The target is BPSY_1764, a UPF0102 family protein from Bifidobacterium. Its site combines a helical face, a pair of strand residues and arginine-rich loops, so it offers both hydrophobic surface and positive charge.

Target sequence: MTQHHINSLHGYADHQRTIASIRSLLLDPGISAKRVGALGETYVAAWLASRGWTILDRNWGTRYGELDIVGADPEGILVFVEVKTRRSTTFGHAQEAVDSRKQAHLRSVAAQWMIAPEHRRSRAGIRFDVVTLTLTDGGLSLRHIPGAF

The starting binder, an 84-residue minibinder: MRRKSSREIRAEAETAVKDILAIFGVDASAFSEEEMQFFVRLALSGGKPPSPSDVSRFLRIMRRVMDDEEEAALILEHIASFRP

Modelled complex:
């Protein structure tokens, strides 16, 4: 164990309390559009952590763009996660795709993250995921697409 | 303050080259030791732009593993941006 972020891991119960709190805020009909996006990313990070992921970074940016979540899955694969939060199911599956220009931007930001001296580590692999969070009148649904691109 | 050895700096550059290639879906095993040494030399350039002949050589090598020349150029840009 040599990584500072591992020491900040929360227990399963803590992650579940965080998830429940954010869910309540996301389902509040008075929530602003600005808060929806930020809370959606926080929800997904807590959700991944509750499934044994280590969250390494959030909203990490360079001149090439920004990475929503950088994590290690339980097998030690380094995963860059793009979070899409929305209120409608009309565009759900079509909006899960990341177009080729966005993919190129995300790969460039990921390369910059990887070569930063503080992020140098051994890993079991590299992957890009999409997580879509859809808010409906009756609730919240999450779809995790491993290896989306 | 301890200075990194030339061996340590070269090992870090090789790791960075392999990580950048992997980000773009390229396995370093596709390349010979001589080709990998060339990539590592590009990483050790201290951020100076590659010469036109280095660019041409890099793109020729990468054509074996990818069709997208713009993506190959991005890989080169990131390799050349490495700092120990």
């Amino acid at each position: 164990m040599t990584q500072h972020h591992i020491n900040s891991l929360h227990g399963y119960a803590d992650h579940q309390r965080t998830i429940a709190s954010i869910r309540s805020l996301l389902l509040d009909p008075g929530i602003s559009a600005k808060r929806v996006g930020a809370l959606g990313e926080t929800y997904v990070a807590a959700w991944l952590a509750s499934r044994g992921w280590t969250i390494l970074d959030r909203n990490w940016g360079t001149r090439y763009g920004e990475l929503d979540i950088v994590g290690a899955d339980p097998e030690g694969i380094l995963v860059f996660v793009e979070v899409k939060t929305r209120r409608s199911t009309t565009f759900g599956h079509a909006q899960e795709a990341v177009d080729s220009r966005k993919q190129a931007h995300l790969r460039s930001v990921a390369a910059q993250w990887m070569i930063a001296p503080e992020h140098r580590r051994s890993r079991a692999g590299i992957r890009f995921d999409v997580v879509t969070l859809t808010l409906t009148d009756g609730g919240l649904s999450l779809r995790h697409i491993p290896g989306a691109f | 303050m301890r200075r990194k050895s030339s061996r340590e700096i070269r090992a870090e550059a090789e790791t960075a080259v392999k990580d950048i290639l992997a980000i773009f879906g390229v396995d370093a095993s596709a390349f010979s030791e001589e080709e990998m040494q060339f990539f590592v030399r590009l990483a050790l350039s201290g951020g100076k732009p590659p010469s036109p002949s280095d660019v041409s050589r890099f793109l020729r090598i990468m054509r074996r593993v990818m069709d997208d020349e713009e993506e190959a150029a991005l890989i080169l840009e990131h390799i050349a941006s490495f700092r120990p």

The target's helical face runs from A104 to P117, the strands supply I126 and F128, and the loops supply R63, Y64, R120, R123 and G125. The binder meets them with helix 1, helix 4 and its terminal loops. Every structure and outcome here is computed, and none is measured in an experiment. All substitutions are in the binder. Each design is made from the incumbent, the best so far, and compared with it.

Q: In helix 4, L74 grazes target S108, while H78 hydrogen-bonds to S108 and packs against it and Y64, A111 and Q112. Does L74Y+H78Q reduce predicted binding?

A: Yes, it reduces it. The binder cannot be placed reliably, so there are no new contacts to read. Losing the histidine ring may matter, but the two substitutions cannot be separated.

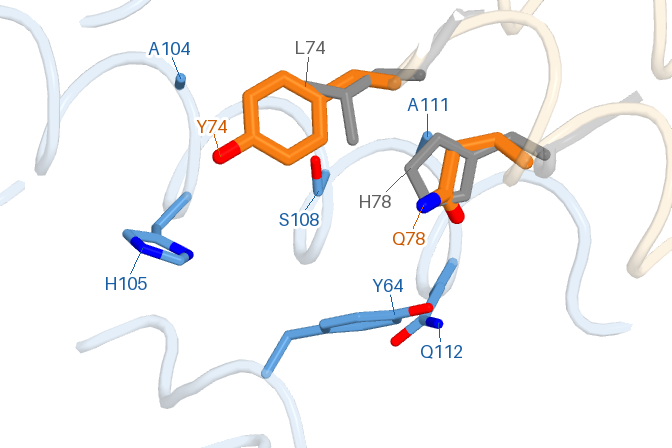
L74Y+H78Q near target Y64, S108, A111 and Q112, with old side chains gray, new ones orange and target residues blue. The close-ups each come from a single predicted structure, whose polar contacts are dashed; the text follows the consensus of the predictions, so the two can differ.

Q: F24 in helix 1 lies against target R107, and R83 in the tail makes a backbone hydrogen bond to target R120. Is predicted binding worse or better with F24L+R83I?

A: Much worse, and the binding mode becomes uncertain. An aromatic ring can stack on arginine as leucine cannot, though the tail substitution could also be responsible.

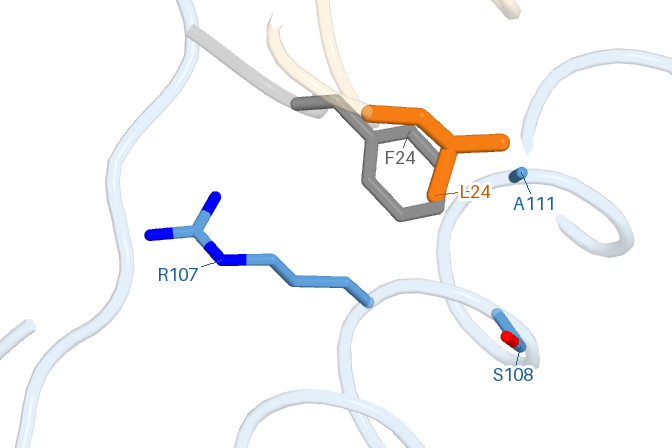
F24L beside target R107, S108 and A111.

Q: I23 in helix 1 nestles among target F80, R107, A110, A111, M114, I126 and F128, with a backbone hydrogen bond to R107. Does I23N compromise modelled recognition of the target?

A: Yes, severely, and no dependable pose emerges. Burying a polar amide in this largely hydrophobic pocket probably costs it water without supplying new partners.

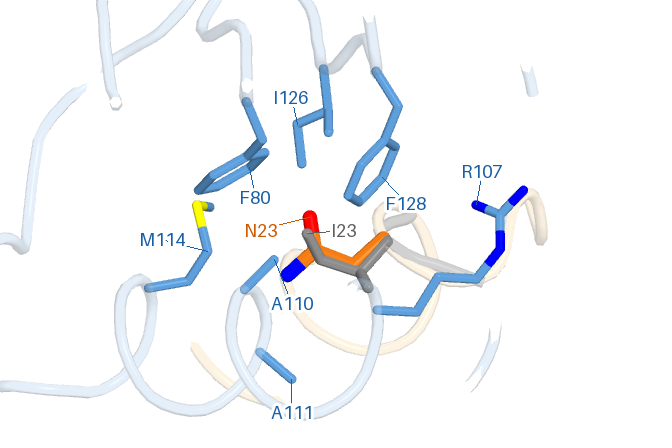
I23N, laid onto the earlier design's pose, among target R107, A111, M114, I126 and F128.

Q: Return to L74, brushing target S108, and H78, hydrogen-bonded to it. Does L74K+H78Q reduce predicted binding?

A: Yes, it does. K74 only skims target A104 and S108, while Q78 packs against A111 alone and loses the hydrogen bond. Glutamine seems a poor stand-in for the ring, although it is never tested by itself.

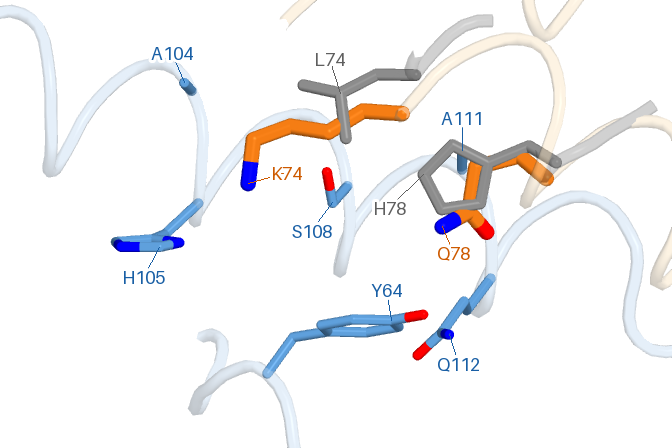
L74K+H78Q near target Y64, A104, S108, A111 and Q112.

Q: In helix 1, E12 forms a salt bridge with target R120, and A22 lightly touches target I126. Is predicted binding worse or better with E12D+A22G?

A: Worse. D12 keeps the salt bridge, while G22 has no lasting contact. Aspartate and glycine both favor helices less than the residues they replace, so either may loosen helix 1.

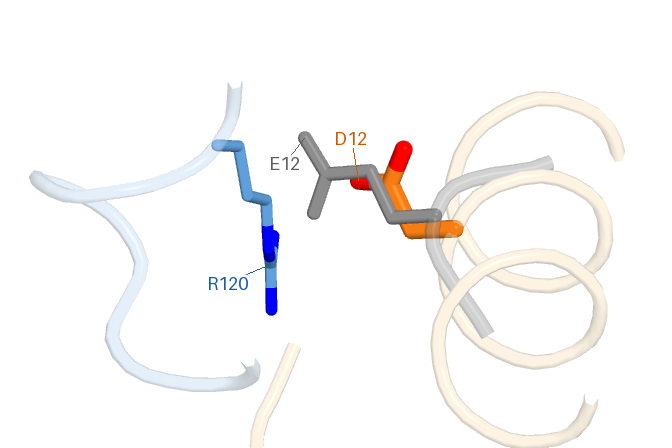
E12D beside target R120.

Q: H78 sits among target Y64, S108, A111 and Q112. Does H78Y compromise modelled recognition?

A: Yes, badly, leaving no trustworthy placement. Aromatic character is evidently not enough. Tyrosine is probably too long for this spot, and it lacks the ring nitrogens that can hydrogen-bond to target S108.

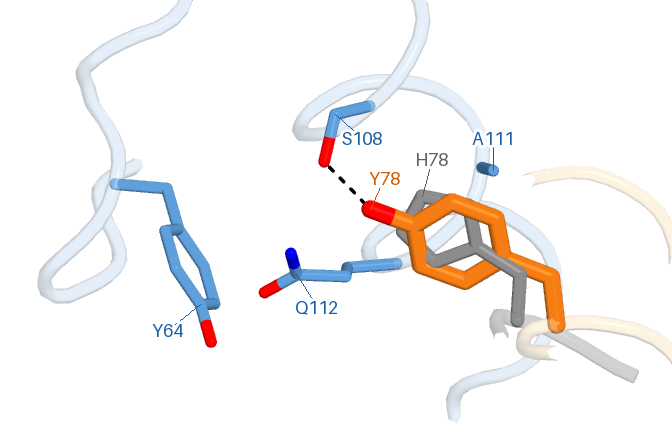
H78Y among target Y64, S108, A111 and Q112.

Q: F24 rests its ring on target R107. Does F24A reduce predicted binding?

A: Yes, sharply, and the pose is left unresolved. This substitution comes alone, so the phenylalanine itself matters, probably because a methyl group cannot cover the arginine.

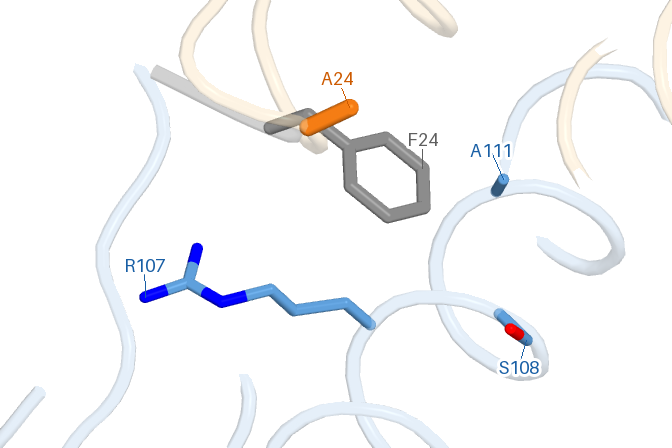
F24A beside target R107, S108 and A111.

Q: E77 in helix 4 hydrogen-bonds to target Y64. Is predicted binding worse or better with E77F?

A: Far worse, with no credible arrangement of the complex. Phenylalanine cannot take over the carboxylate's hydrogen bond, and lying near a tyrosine apparently does not compensate.

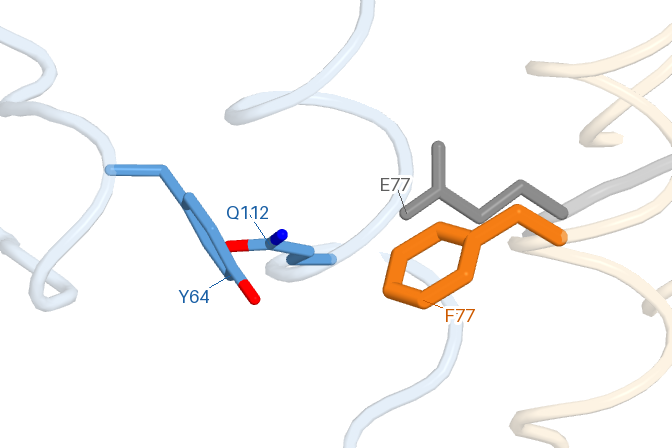
E77F near target Y64 and Q112.

Q: D19 in helix 1 packs against target M114 and forms a salt bridge with R123, while I23 occupies the hydrophobic pocket. Does D19V+I23V compromise modelled recognition?

A: Yes, recognition suffers. V19 keeps M114 but loses the salt bridge. V23 keeps the backbone hydrogen bond and packs only against target R107, A111 and M114. Binder K4, E12 and F82 all part from target R120, suggesting a shifted binder, perhaps because branched valines suit a helix poorly. Neither substitution can be singled out.

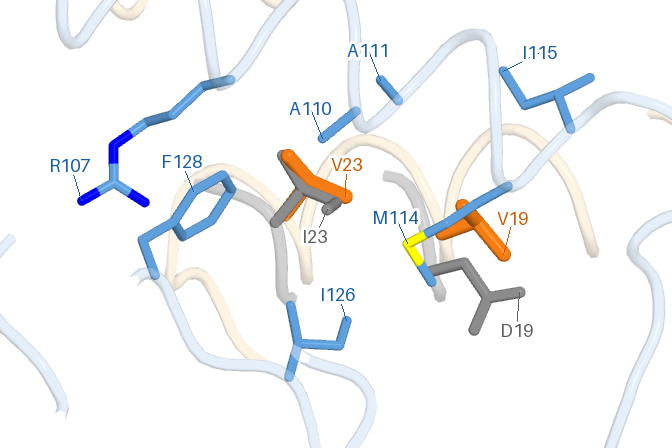
D19V+I23V near target R107, A111, M114 and I126.

Q: I20 in helix 1 packs against target I115. Does I20Y reduce predicted binding?

A: Yes, greatly, and the binder finds no reliable position. There is probably too little room between the helices for a long, rigid ring.

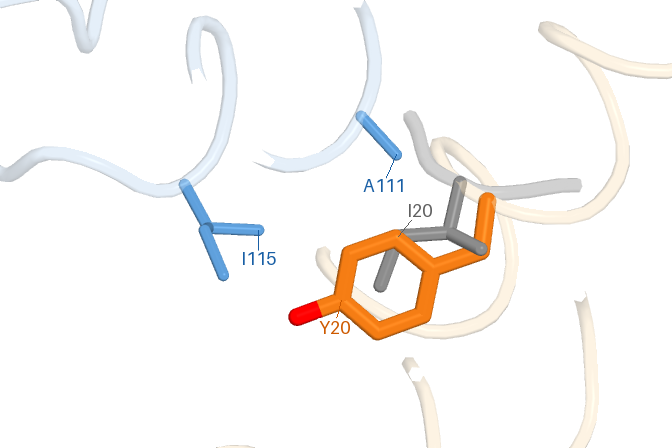
I20Y beside target A111 and I115.

Q: Consider D19 again, touching target M114 and paired with target R123. Is predicted binding worse or better with D19W?

A: Better, and this design becomes the incumbent. W19 packs against target M114, R123, G125 and I126, while binder I23 loses touch with target F128. The broad indole covers surface that neither aspartate nor valine reaches, which apparently outweighs the lost salt bridge.

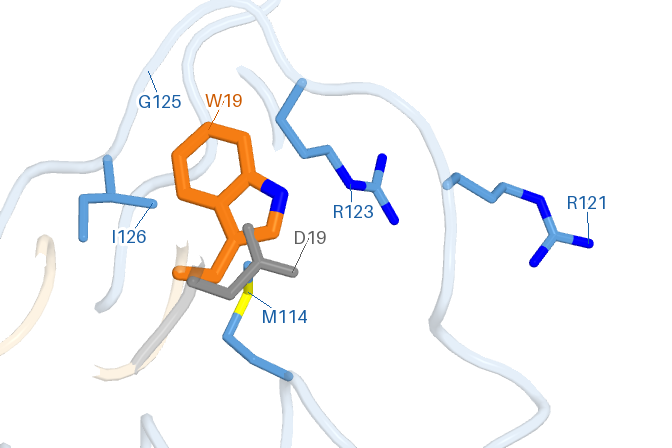
D19W among target M114, R123, G125 and I126.

Q: In this incumbent, E77 forms a salt bridge with target R63 as well as its hydrogen bond to Y64. Does E77Q compromise modelled recognition?

A: Yes, it does. Q77 holds neither partner, and binder H78 loses a hydrogen bond to target Q112. Glutamine has nearly the same shape as glutamate, so the negative charge is likely what counts.

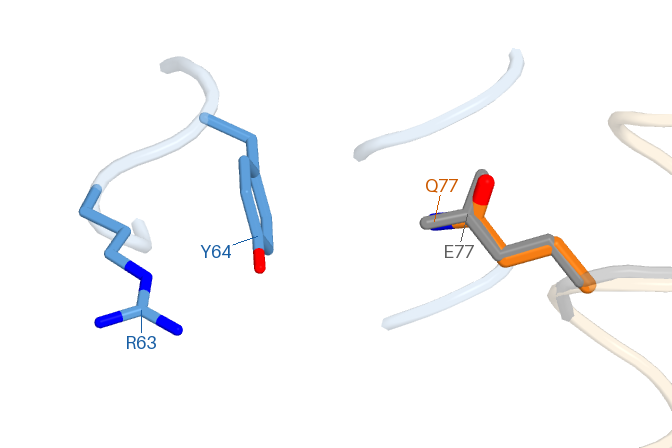
E77Q beside target R63 and Y64.

Q: E12 pairs its charge with target R120. Does E12F reduce predicted binding?

A: Yes, by a wide margin. F12 packs against R120, but the salt bridge is gone. Here a ring seems unable to replace an acid, so the lesson of position 19 does not extend to every arginine.

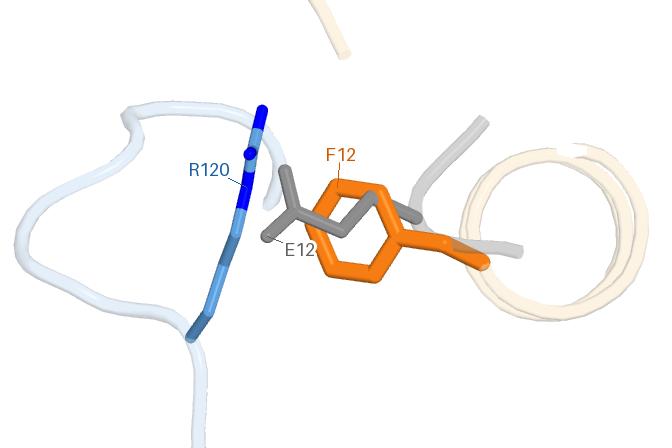
E12F beside target R120.

Q: I20 leans on target I115, while S53 in helix 3 has no regular contact with the target. Is predicted binding worse or better with I20V+S53E?

A: Better, and both substitutions are carried forward. V20 just brushes target A111 and I115, and E53 stays clear of the target. The contacts do not explain the gain. Less bulk may ease the fit, or extra negative charge may suit this basic site, but neither is tested alone.

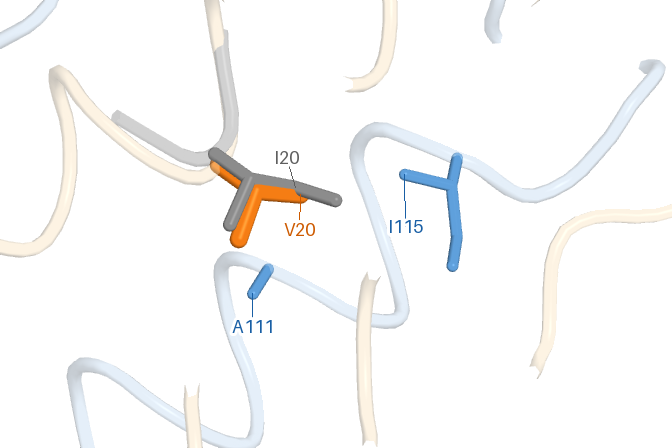
I20V beside target A111 and I115.

Q: I23 now packs against target R107, A110, A111, M114 and I126, and still makes its backbone hydrogen bond. Does I23A compromise modelled recognition?

A: No, recognition improves, and this becomes the incumbent. A23 keeps the hydrogen bond to R107 and packs only against A111, yet binder A22 now settles on target I126 and binder F24 on target S108. A small, nonpolar, helix-favoring residue may let helix 1 seat more closely. Asparagine and valine lack that combination, though both were tried before W19 and V20 were present.

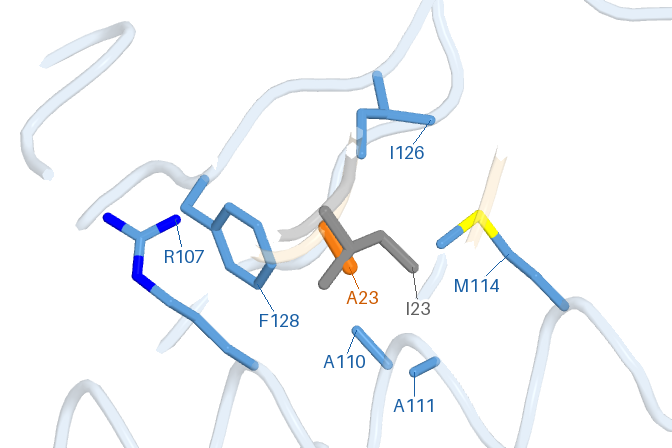
I23A among target R107, A111, M114 and I126.

Q: F24 now lies against target R107 and S108, and P49, in a loop, makes no persistent target contact. Does F24W+P49K reduce predicted binding?

A: No, binding holds about level, and the incumbent stays. W24 keeps both partners, K49 gains none, and binder A23 loses its packing against target A111. Another aromatic ring appears acceptable at 24, with no evident benefit in this pairing.

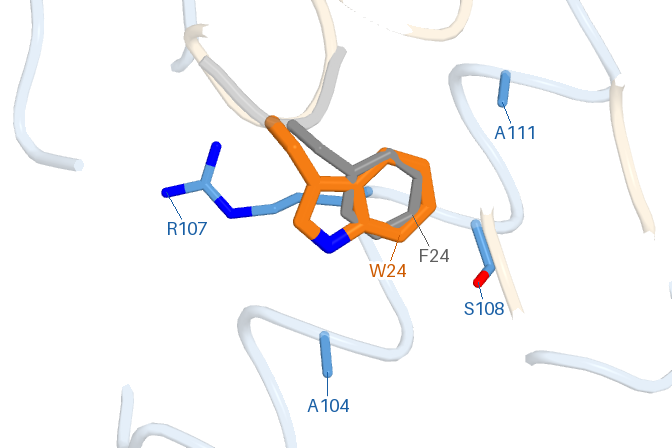
F24W near target A104, R107, S108 and A111.

Q: D68 sits in a loop without any regular target partner. Is predicted binding worse or better with D68S?

A: Neither; it is essentially unchanged, and the incumbent stays. S68 also remains off the interface, which probably explains why removing this charge matters so little.

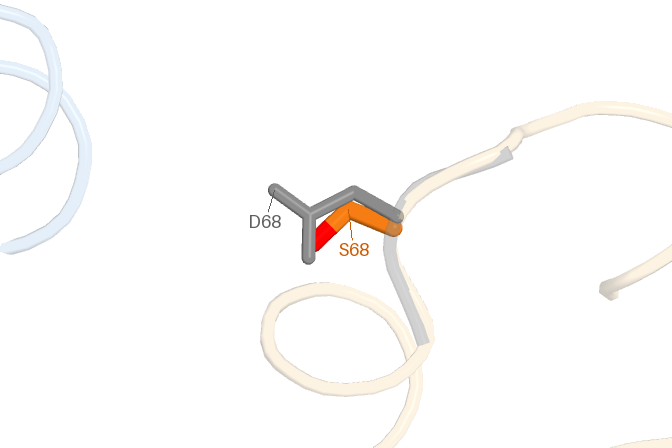
D68S, with no target residue close enough to draw.

Q: E71 in helix 4 makes only glancing contact with target A104 and R107. Does E71K compromise modelled recognition?

A: Yes, recognition is compromised. K71 keeps no stable contact. Reversing the charge near R107 plausibly turns attraction into repulsion, which can matter even where side chains hardly meet.

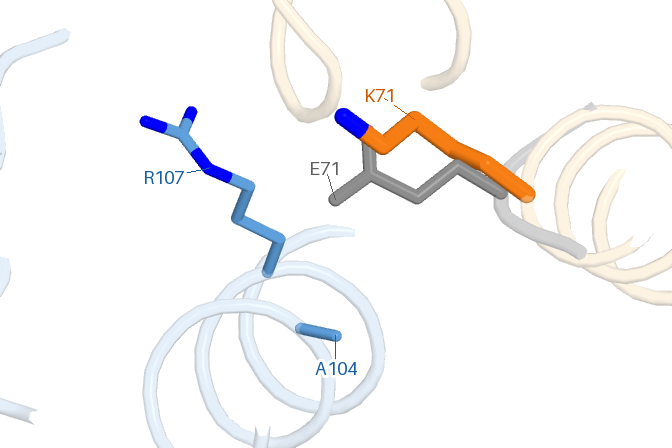
E71K near target A104 and R107.

The best design overall carries D19W+I20V+I23A+S53E. It is predicted to bind far better than the starting binder, and its interface is modelled with confidence.

Final sequence: MRRKSSREIRAEAETAVKWVLAAFGVDASAFSEEEMQFFVRLALSGGKPPSPEDVSRFLRIMRRVMDDEEEAALILEHIASFRP

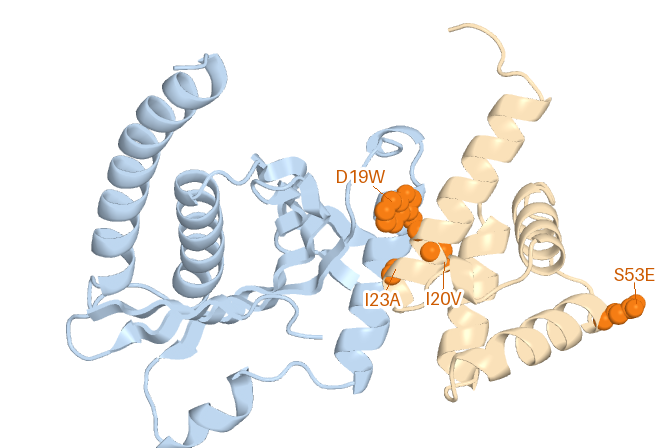
The whole final complex, with the target pale blue, the binder pale orange and side chains that differ from the start as orange spheres.

What, then, does this target want from a binder? Along helix 1, the predictions favor aromatic rings flanking small nonpolar residues. Tryptophan at 19 covers target M114, R123, G125 and I126, and phenylalanine at 24, or probably tryptophan, covers target R107 and S108. Between them, V20 and A23 face target A111, with A23 making the backbone hydrogen bond to R107, although the benefit of V20 is never separated from that of E53. Binder A16 and A22 add packing against target I115 and I126.

Around that core, the predictions favor glutamate at 12 for target R120, at 77 for target R63 and Y64, and at 71 near target R107. They favor histidine at 78, fitted among target Y64, S108, A111 and Q112. In the tail, F82 and R83 also hold target R120, though neither is tested alone.

The predictions argue against a bulky ring at 20 or tyrosine at 78, a polar amide at 23, removing the ring at 24, neutralizing the acids at 12 and 77, and putting a positive charge at 71.